Student: An arginine sits on the strands of this site, with a glutamate nearby. The target is a C1q domain-containing protein from Bacillus inaquosorum, possibly just one domain of it, and the binder is a nanobody.

Target sequence: MAANAASGVLFQNEQFDLANEYNPDTSTFSPRTAGVYSLNAAVEFQANANVDFNLEVVFLVNQDVVGGNNETQAGNLPAVVAITEILQLNAKDTVTVAMRSTAAGTIQETTRTRFAAARVPSLTS

Starting nanobody: DVQLQESGGGSVQAGGSLTLSCTASGLNANNTYLGWYRQAPGKERELIATINVRGGTFYKDSVQGRFIITRDNTGDNTKSTVTLQMNRLKPEDTAVYYCNTFDLATQEETWGQGTRVTVSS

Backbone model:
Amino acid sequence: MAANAASGVLFQNEQFDLANEYNPDTSTFSPRTAGVYSLNAAVEFQANANVDFNLEVVFLVNQDVVGGNNETQAGNLPAVVAITEILQLNAKDTVTVAMRSTAAGTIQETTRTRFAAARVPSLTS
Amino acid sequence: DVQLQESGGGSVQAGGSLTLSCTASGLNANNTYLGWYRQAPGKERELIATINVRGGTFYKDSVQGRFIITRDNTGDNTKSTVTLQMNRLKPEDTAVYYCNTFDLATQEETWGQGTRVTVSS
Repeated sequence: MAANAASGVLFQNEQFDLANEYNPDTSTFSPRTAGVYSLNAAVEFQANANVDFNLEVVFLVNQDVVGGNNETQAGNLPAVVAITEILQLNAKDTVTVAMRSTAAGTIQETTRTRFAAARVPSLTS
Repeated sequence: DVQLQESGGGSVQAGGSLTLSCTASGLNANNTYLGWYRQAPGKERELIATINVRGGTFYKDSVQGRFIITRDNTGDNTKSTVTLQMNRLKPEDTAVYYCNTFDLATQEETWGQGTRVTVSS
């Protein structure tokens, strides 16, 4: 990806999807049931050049930024930025992951680039 | 559409300070990454500083410690002002400086018209 570009992060290799809540073609998680969800993602990124860069990774919930993390990485070693959130979601909300890097490079499709979501059981009256 | 108004450029002697300001409107400030770039004559445009939606900053090495980027969101998050405080200016800082906005959700990018900064020796 080009320097200073944002990108939707694609997680196209599913490990499991028991409730069919994840669309790998669009890399979108959409819960079928309202509830409290634990959202986890990580992005591994390799800059093309040996330059310092900042990598920011965020969740997009219904196209709004929710949470996020960033790291400044020296050199051209891969960076891994991980993010987690516990959020109340409604059925049919959309969750995607976006990133931005100040340096040109590529998202590495390793086990360190991943997304997971799980509903947290809730005891309510 | 995002609209940008830049100000604060001009001429200054080496060692001096200038503050650039850019007011962006028509945006979603909660999704928008803000930055300053510059382009010296005969050079490519280069990233100088960025500030994310939560205030996290990144600086090019050559300006680290001399330049400070800040942001202020207003207008129910439809407006942002991004500021570049430039201290201890050097002749090599002479360039046209551009404000940049980037919406992380829509991938929409907008550039300012540019503000000239001239640093004399």

How do they meet?

Tutor: Every structure and outcome here is a model's prediction, with nothing measured in an assay. That pair, the target's Arg100 and Glu56, lies against the binder's Tyr33. All three binding loops, CDR1 to CDR3, touch the target, as does some framework. Swaps are always in the binder, and numbering is sequential along each chain, not an antibody scheme.

Student: The first trial puts tyrosine in place of Phe58 in CDR2 and glutamate in place of Gln107 in CDR3. What happens?

Tutor: Predicted binding is reduced, so the starting design remains the current lead. Glu107 gains a hydrogen bond to the target's Gly8 backbone, but Tyr58 loses target Phe53 and Thr72, keeping Asn54 and Thr102. The added hydroxyl may fit poorly there, though neither swap is tested alone.

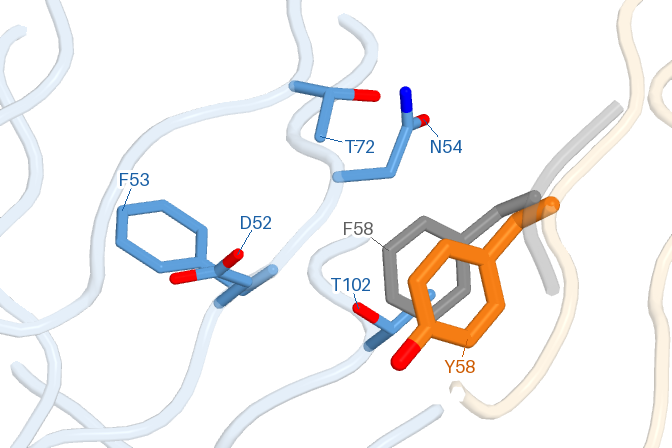
Tyrosine (orange) in place of Phe58 (gray), with target residues including Phe53, Asn54 and Thr72 in blue. Here and below, any dashes link polar atoms that lie close in one sampled model; the text follows the consensus of the predictions, so the two can differ.

Student: What about threonine in place of Asn31, in CDR1?

Tutor: It ranks lower. Asn31 hydrogen-bonds to the backbone of target Gln63 and Val65, which threonine only grazes, probably because its shorter, branched side chain lacks the reach. The binder's Leu104 also loses its packing.

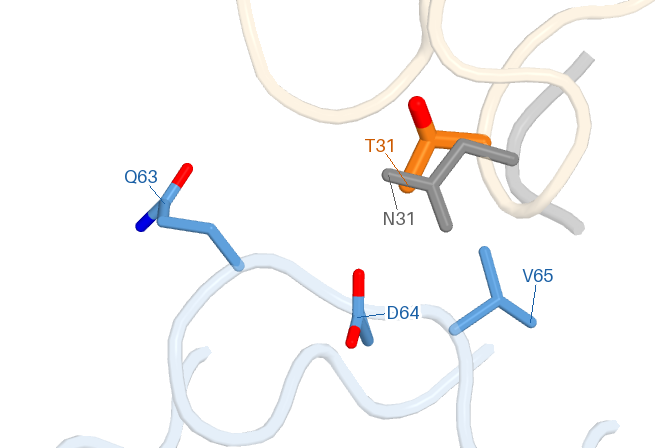
Threonine in place of Asn31, beside target Gln63, Asp64 and Val65.

Student: And serine in place of Gly56 in CDR2, with glutamate in place of Gln107 again?

Tutor: That is a predicted gain, and both swaps enter the current lead. Gln107 only skims the target, whereas Glu107 rests on its Ala6 and hydrogen-bonds to its Gly8 backbone. Ser56 brushes target Asn70, where glycine has no stable contact. Either swap could be responsible.

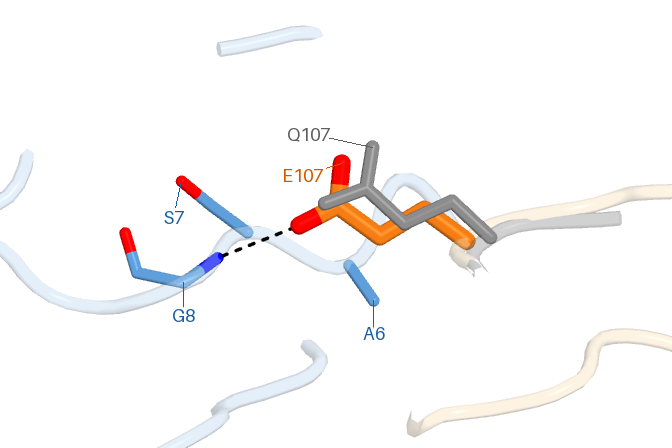
Glutamate in place of Gln107, beside target Ala6, Ser7 and Gly8.

Student: Within CDR2, how do tryptophan in place of Thr50 and glutamine in place of Val53 fare?

Tutor: The pair underperforms in silico. Both make fuller contact than before, Trp50 with target Asn54 and Thr102, and Gln53 with target Val65. But in the binder's framework, Tyr37 loses target Asn4, and Leu47 shifts from target Thr102 to Asn4. The bulky indole may win its contacts at its neighbors' expense.

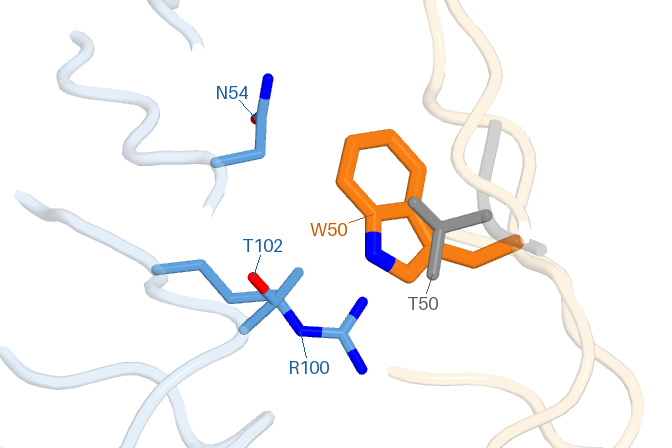
Tryptophan in place of Thr50, near target Asn54, Arg100 and Thr102.

Student: What comes of glycine in place of Tyr33 in CDR1, plus arginine in place of Leu104 in CDR3?

Tutor: A large predicted loss, and the model cannot place the binder reliably. In the current lead, both residues lie against target Arg100, and Leu104 also covers target Val58 and Val65. Glycine removes a ring, while arginine brings positive charge toward two valines and another arginine. Either could plausibly do the damage.

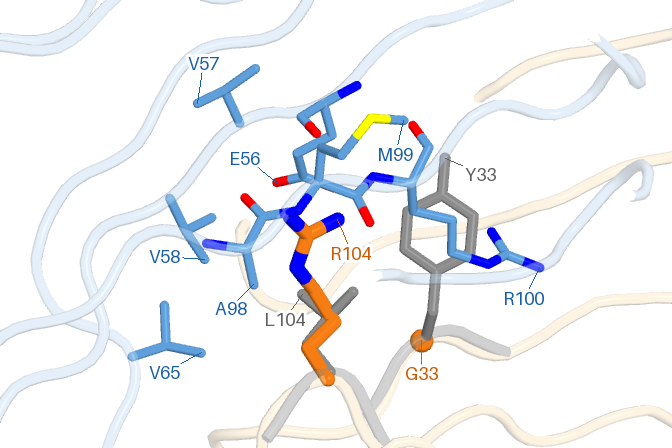
Arginine in place of Leu104 and glycine in place of Tyr33, laid onto the earlier design's pose near target Val58, Val65 and Arg100.

Student: Does lysine in place of Glu107 change anything?

Tutor: Predicted binding is essentially unchanged, and glutamate stays. Lysine gives up the bond to target Gly8 but lies along target Ala6 and Ser7. That suggests neither the sign of the charge nor that bond is essential.

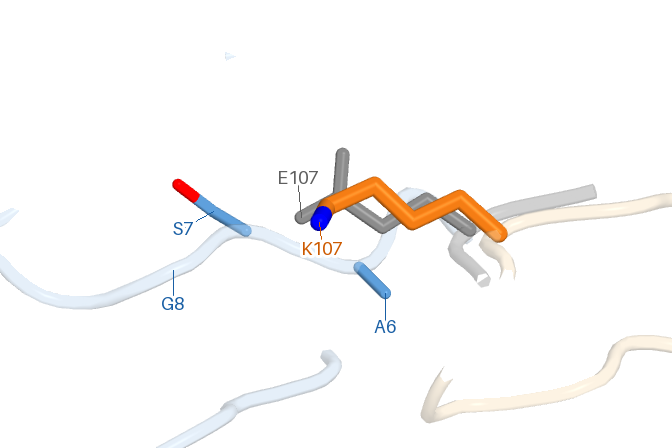
Lysine in place of Glu107, with target Ala6, Ser7 and Gly8.

Student: How about phenylalanine in place of Asn31, with tyrosine in place of Asn52 in CDR2?

Tutor: That design is less likely to bind, by the model. Phe31 cannot make asparagine's side-chain hydrogen bonds and finds no lasting partner. Tyr52 trades the bond to target Glu56 for bonds to target Asn54 and Arg100. The binder's Asn30 and Thr32 gain bonds too, but its Arg54 loses target Gly67 and Gly68. The new contacts apparently fail to repay the old.

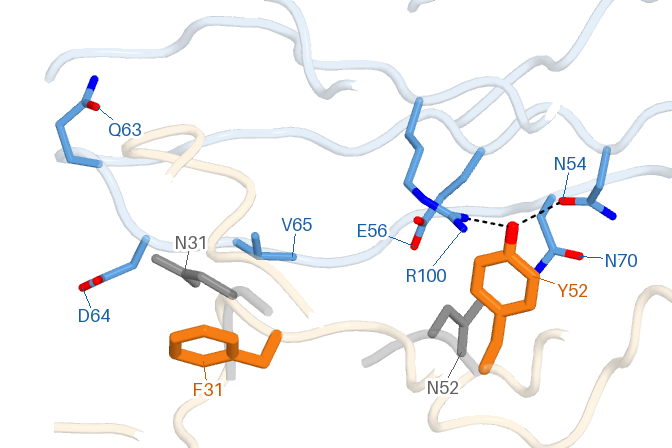
Tyrosine in place of Asn52 and phenylalanine in place of Asn31, with target Asn54, Glu56, Val65 and Arg100.

Student: And arginine in place of Phe58?

Tutor: It ranks far lower, with no dependable binding arrangement. The phenyl ring spreads over target Asp52, Phe53, Asn54, Thr72 and Thr102. A flexible, charged chain probably cannot replace that flat surface, even with an aspartate nearby.

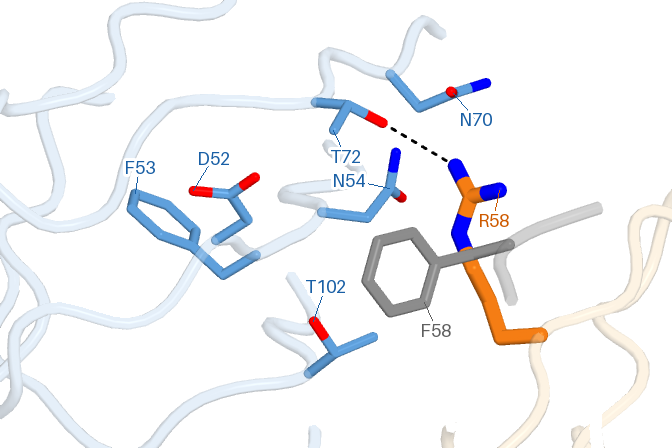
Arginine in place of Phe58, among target Asp52, Phe53, Asn54, Thr72 and Thr102.

Student: In CDR3, what does isoleucine in place of Phe102 do?

Tutor: Predicted binding is improved, and Ile102 joins the current lead. Phenylalanine touches target Ala5, Ala6 and Arg100, while isoleucine settles against Asn4 and Ala6. The smaller side chain may suit this target loop better. Still, the binder's Tyr37 and Leu104 each lose some packing, so contacts alone do not explain the gain.

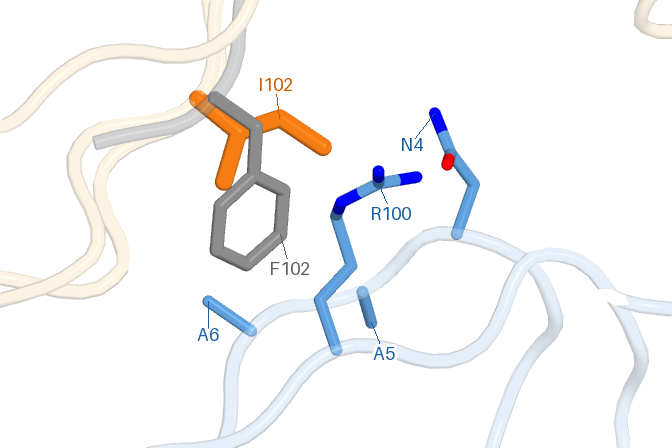
Isoleucine in place of Phe102, near target Asn4, Ala5, Ala6 and Arg100.

Student: What about leucine in place of Thr50, together with isoleucine in place of Glu107?

Tutor: Predicted binding is sharply reduced. Leu50 presses on target Arg100, which threonine hardly reaches. Ile107 keeps target Ala6 and Ser7 but loses the Gly8 bond. Since lysine loses that bond harmlessly, crowding at binder position 50 or lost polarity at either position seems a likelier cause.

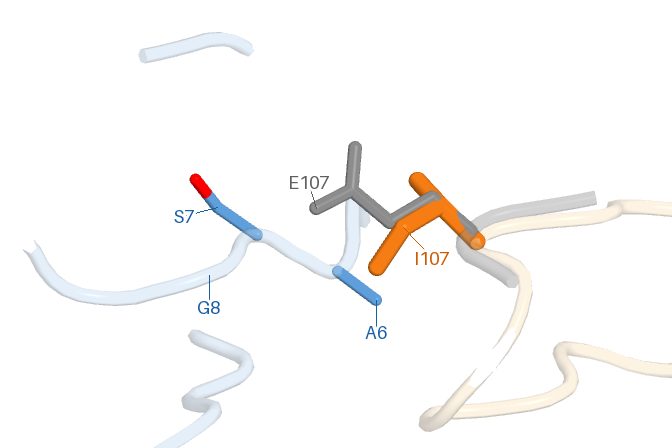
Isoleucine in place of Glu107, alongside target Ala6, Ser7 and Gly8.

Student: How does the trial with valine in place of Asn52 and glutamine in place of Leu104 go?

Tutor: It underperforms in silico. Valine still touches target Glu56 but cannot hydrogen-bond to it. Glutamine keeps target Val65 and loses Val58. Each looks like a mismatch: a nonpolar group facing a carboxylate, and an amide facing a hydrophobic patch.

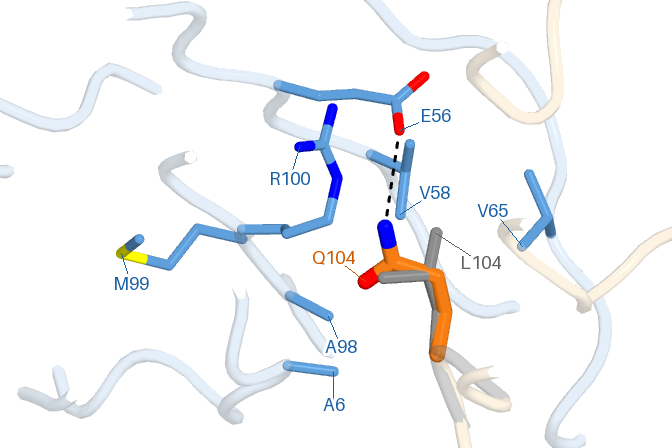
Glutamine in place of Leu104, near target Val58, Val65 and Arg100.

Student: And serine in place of Phe58, with asparagine in place of Glu107?

Tutor: The design is much less likely to bind, by the model. Serine makes only glancing contact where the ring covers target Phe53, Asn54, Thr72 and Thr102. Asn107 retains target Ala6 but loses Ser7 and Gly8. Both shorter side chains give up contact, so both may contribute.

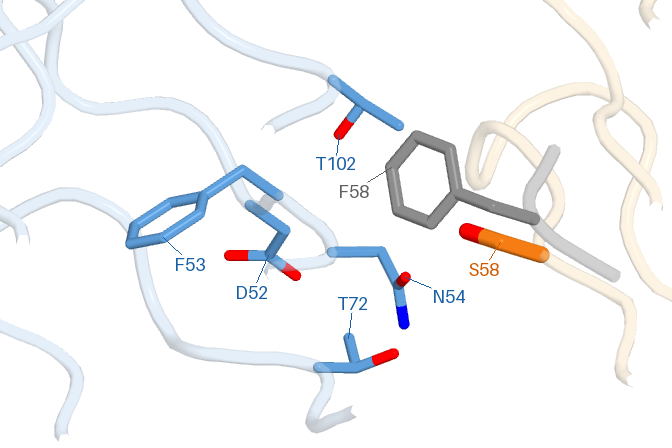
Serine in place of Phe58, with target Phe53, Asn54, Thr72 and Thr102.

Student: What happens with aspartate in place of Tyr33?

Tutor: It outperforms the current lead in silico and is carried forward. Tyrosine lies against target Arg100 and Asn4, bonding to the latter's backbone. Aspartate gives up Asn4 but forms a salt bridge with Arg100, which presumably outweighs repulsion from target Glu56. Contact with target Val65 also passes from the binder's Asn31 to its Asn30 and Val53.

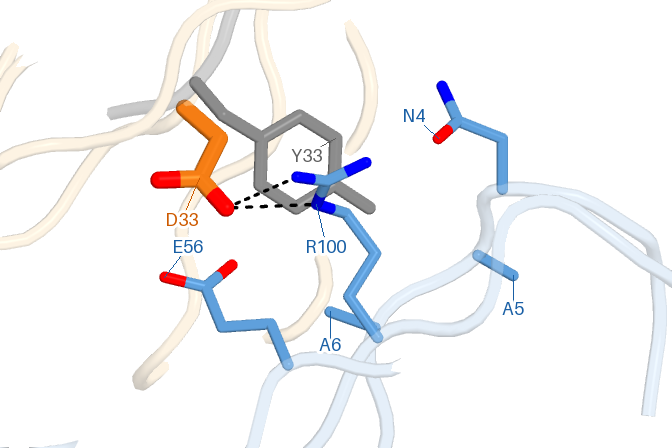
Aspartate in place of Tyr33, near target Asn4, Glu56 and Arg100.

Student: Then how about leucine in place of Asp33 and arginine in place of Asn52?

Tutor: The predicted loss is large. Leucine touches target Arg100 without pairing with its charge, while Arg52 replaces the hydrogen bond to target Glu56 with a salt bridge. One bridge does not seem to substitute for another, perhaps because the new arginine adds positive charge near the target's own.

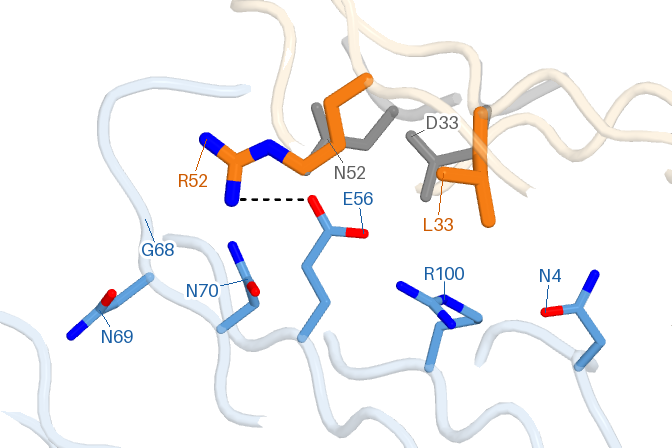
Arginine in place of Asn52 and leucine in place of Asp33, with target Glu56 and Arg100.

Student: What about phenylalanine in place of Ile102, restoring the original?

Tutor: It ranks about level, so isoleucine stays. The ring contacts target Ala5 and Arg100 instead of Asn4 and Ala6, and CDR1's contacts rearrange. Isoleucine's earlier advantage seems to depend on context, since the binder now has aspartate at position 33.

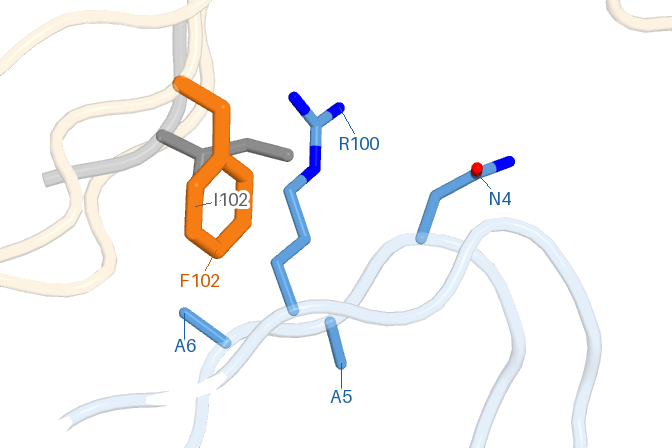
Phenylalanine in place of Ile102, beside target Asn4, Ala5, Ala6 and Arg100.

Student: And tyrosine in place of Thr50, with leucine in place of Arg54 in CDR2?

Tutor: Predicted binding is about the same, and neither is kept. The old residues touch the target only lightly. Tyr50 hydrogen-bonds to target Asn54 and meets Arg100 and Thr102, while Leu54 lies on target Gly68 and Asn69. But the binder's Asn30 loses its contacts and Asp33 its packing, which may cancel any benefit.

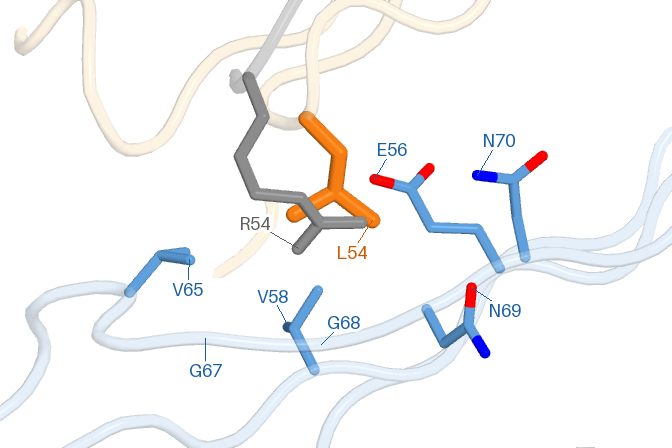
Leucine in place of Arg54, near target Gly67, Gly68 and Asn69.

Student: Which design comes out best overall?

Tutor: The one with aspartate in place of Tyr33, serine in place of Gly56, isoleucine in place of Phe102 and glutamate in place of Gln107. It ranks far higher than the start, and its interface is confidently predicted.

Final nanobody: DVQLQESGGGSVQAGGSLTLSCTASGLNANNTDLGWYRQAPGKERELIATINVRGSTFYKDSVQGRFIITRDNTGDNTKSTVTLQMNRLKPEDTAVYYCNTIDLATEEETWGQGTRVTVSS

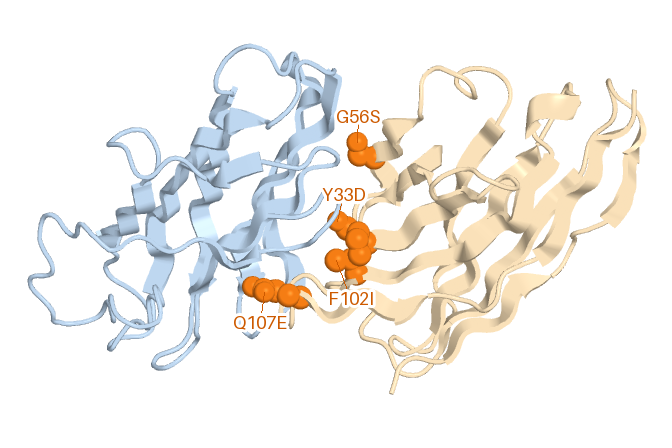
The whole final complex, with the target pale blue, the binder pale orange and side chains that differ from the start as orange spheres.

Student: So what does this target want from a binder?

Tutor: The predictions favor aspartate at binder position 33, pairing with target Arg100, and phenylalanine at 58, covering target Phe53, Asn54 and Thr102. They favor asparagine at binder position 31 for the target's Gln63 backbone, and probably at 52 for its Glu56. In the binder's CDR3, position 102 accepts isoleucine or phenylalanine alongside Asp33, and 107 accepts a long side chain of either charge. Leucine looks preferable at 104, though it, like Asn52, is only ever changed in pairs.

They argue against replacing the binder's Phe58, even with tyrosine, or putting glycine or leucine at 33 while adding an arginine nearby. Extra bulk at binder position 50 never accompanies a predicted gain, despite the contacts it adds.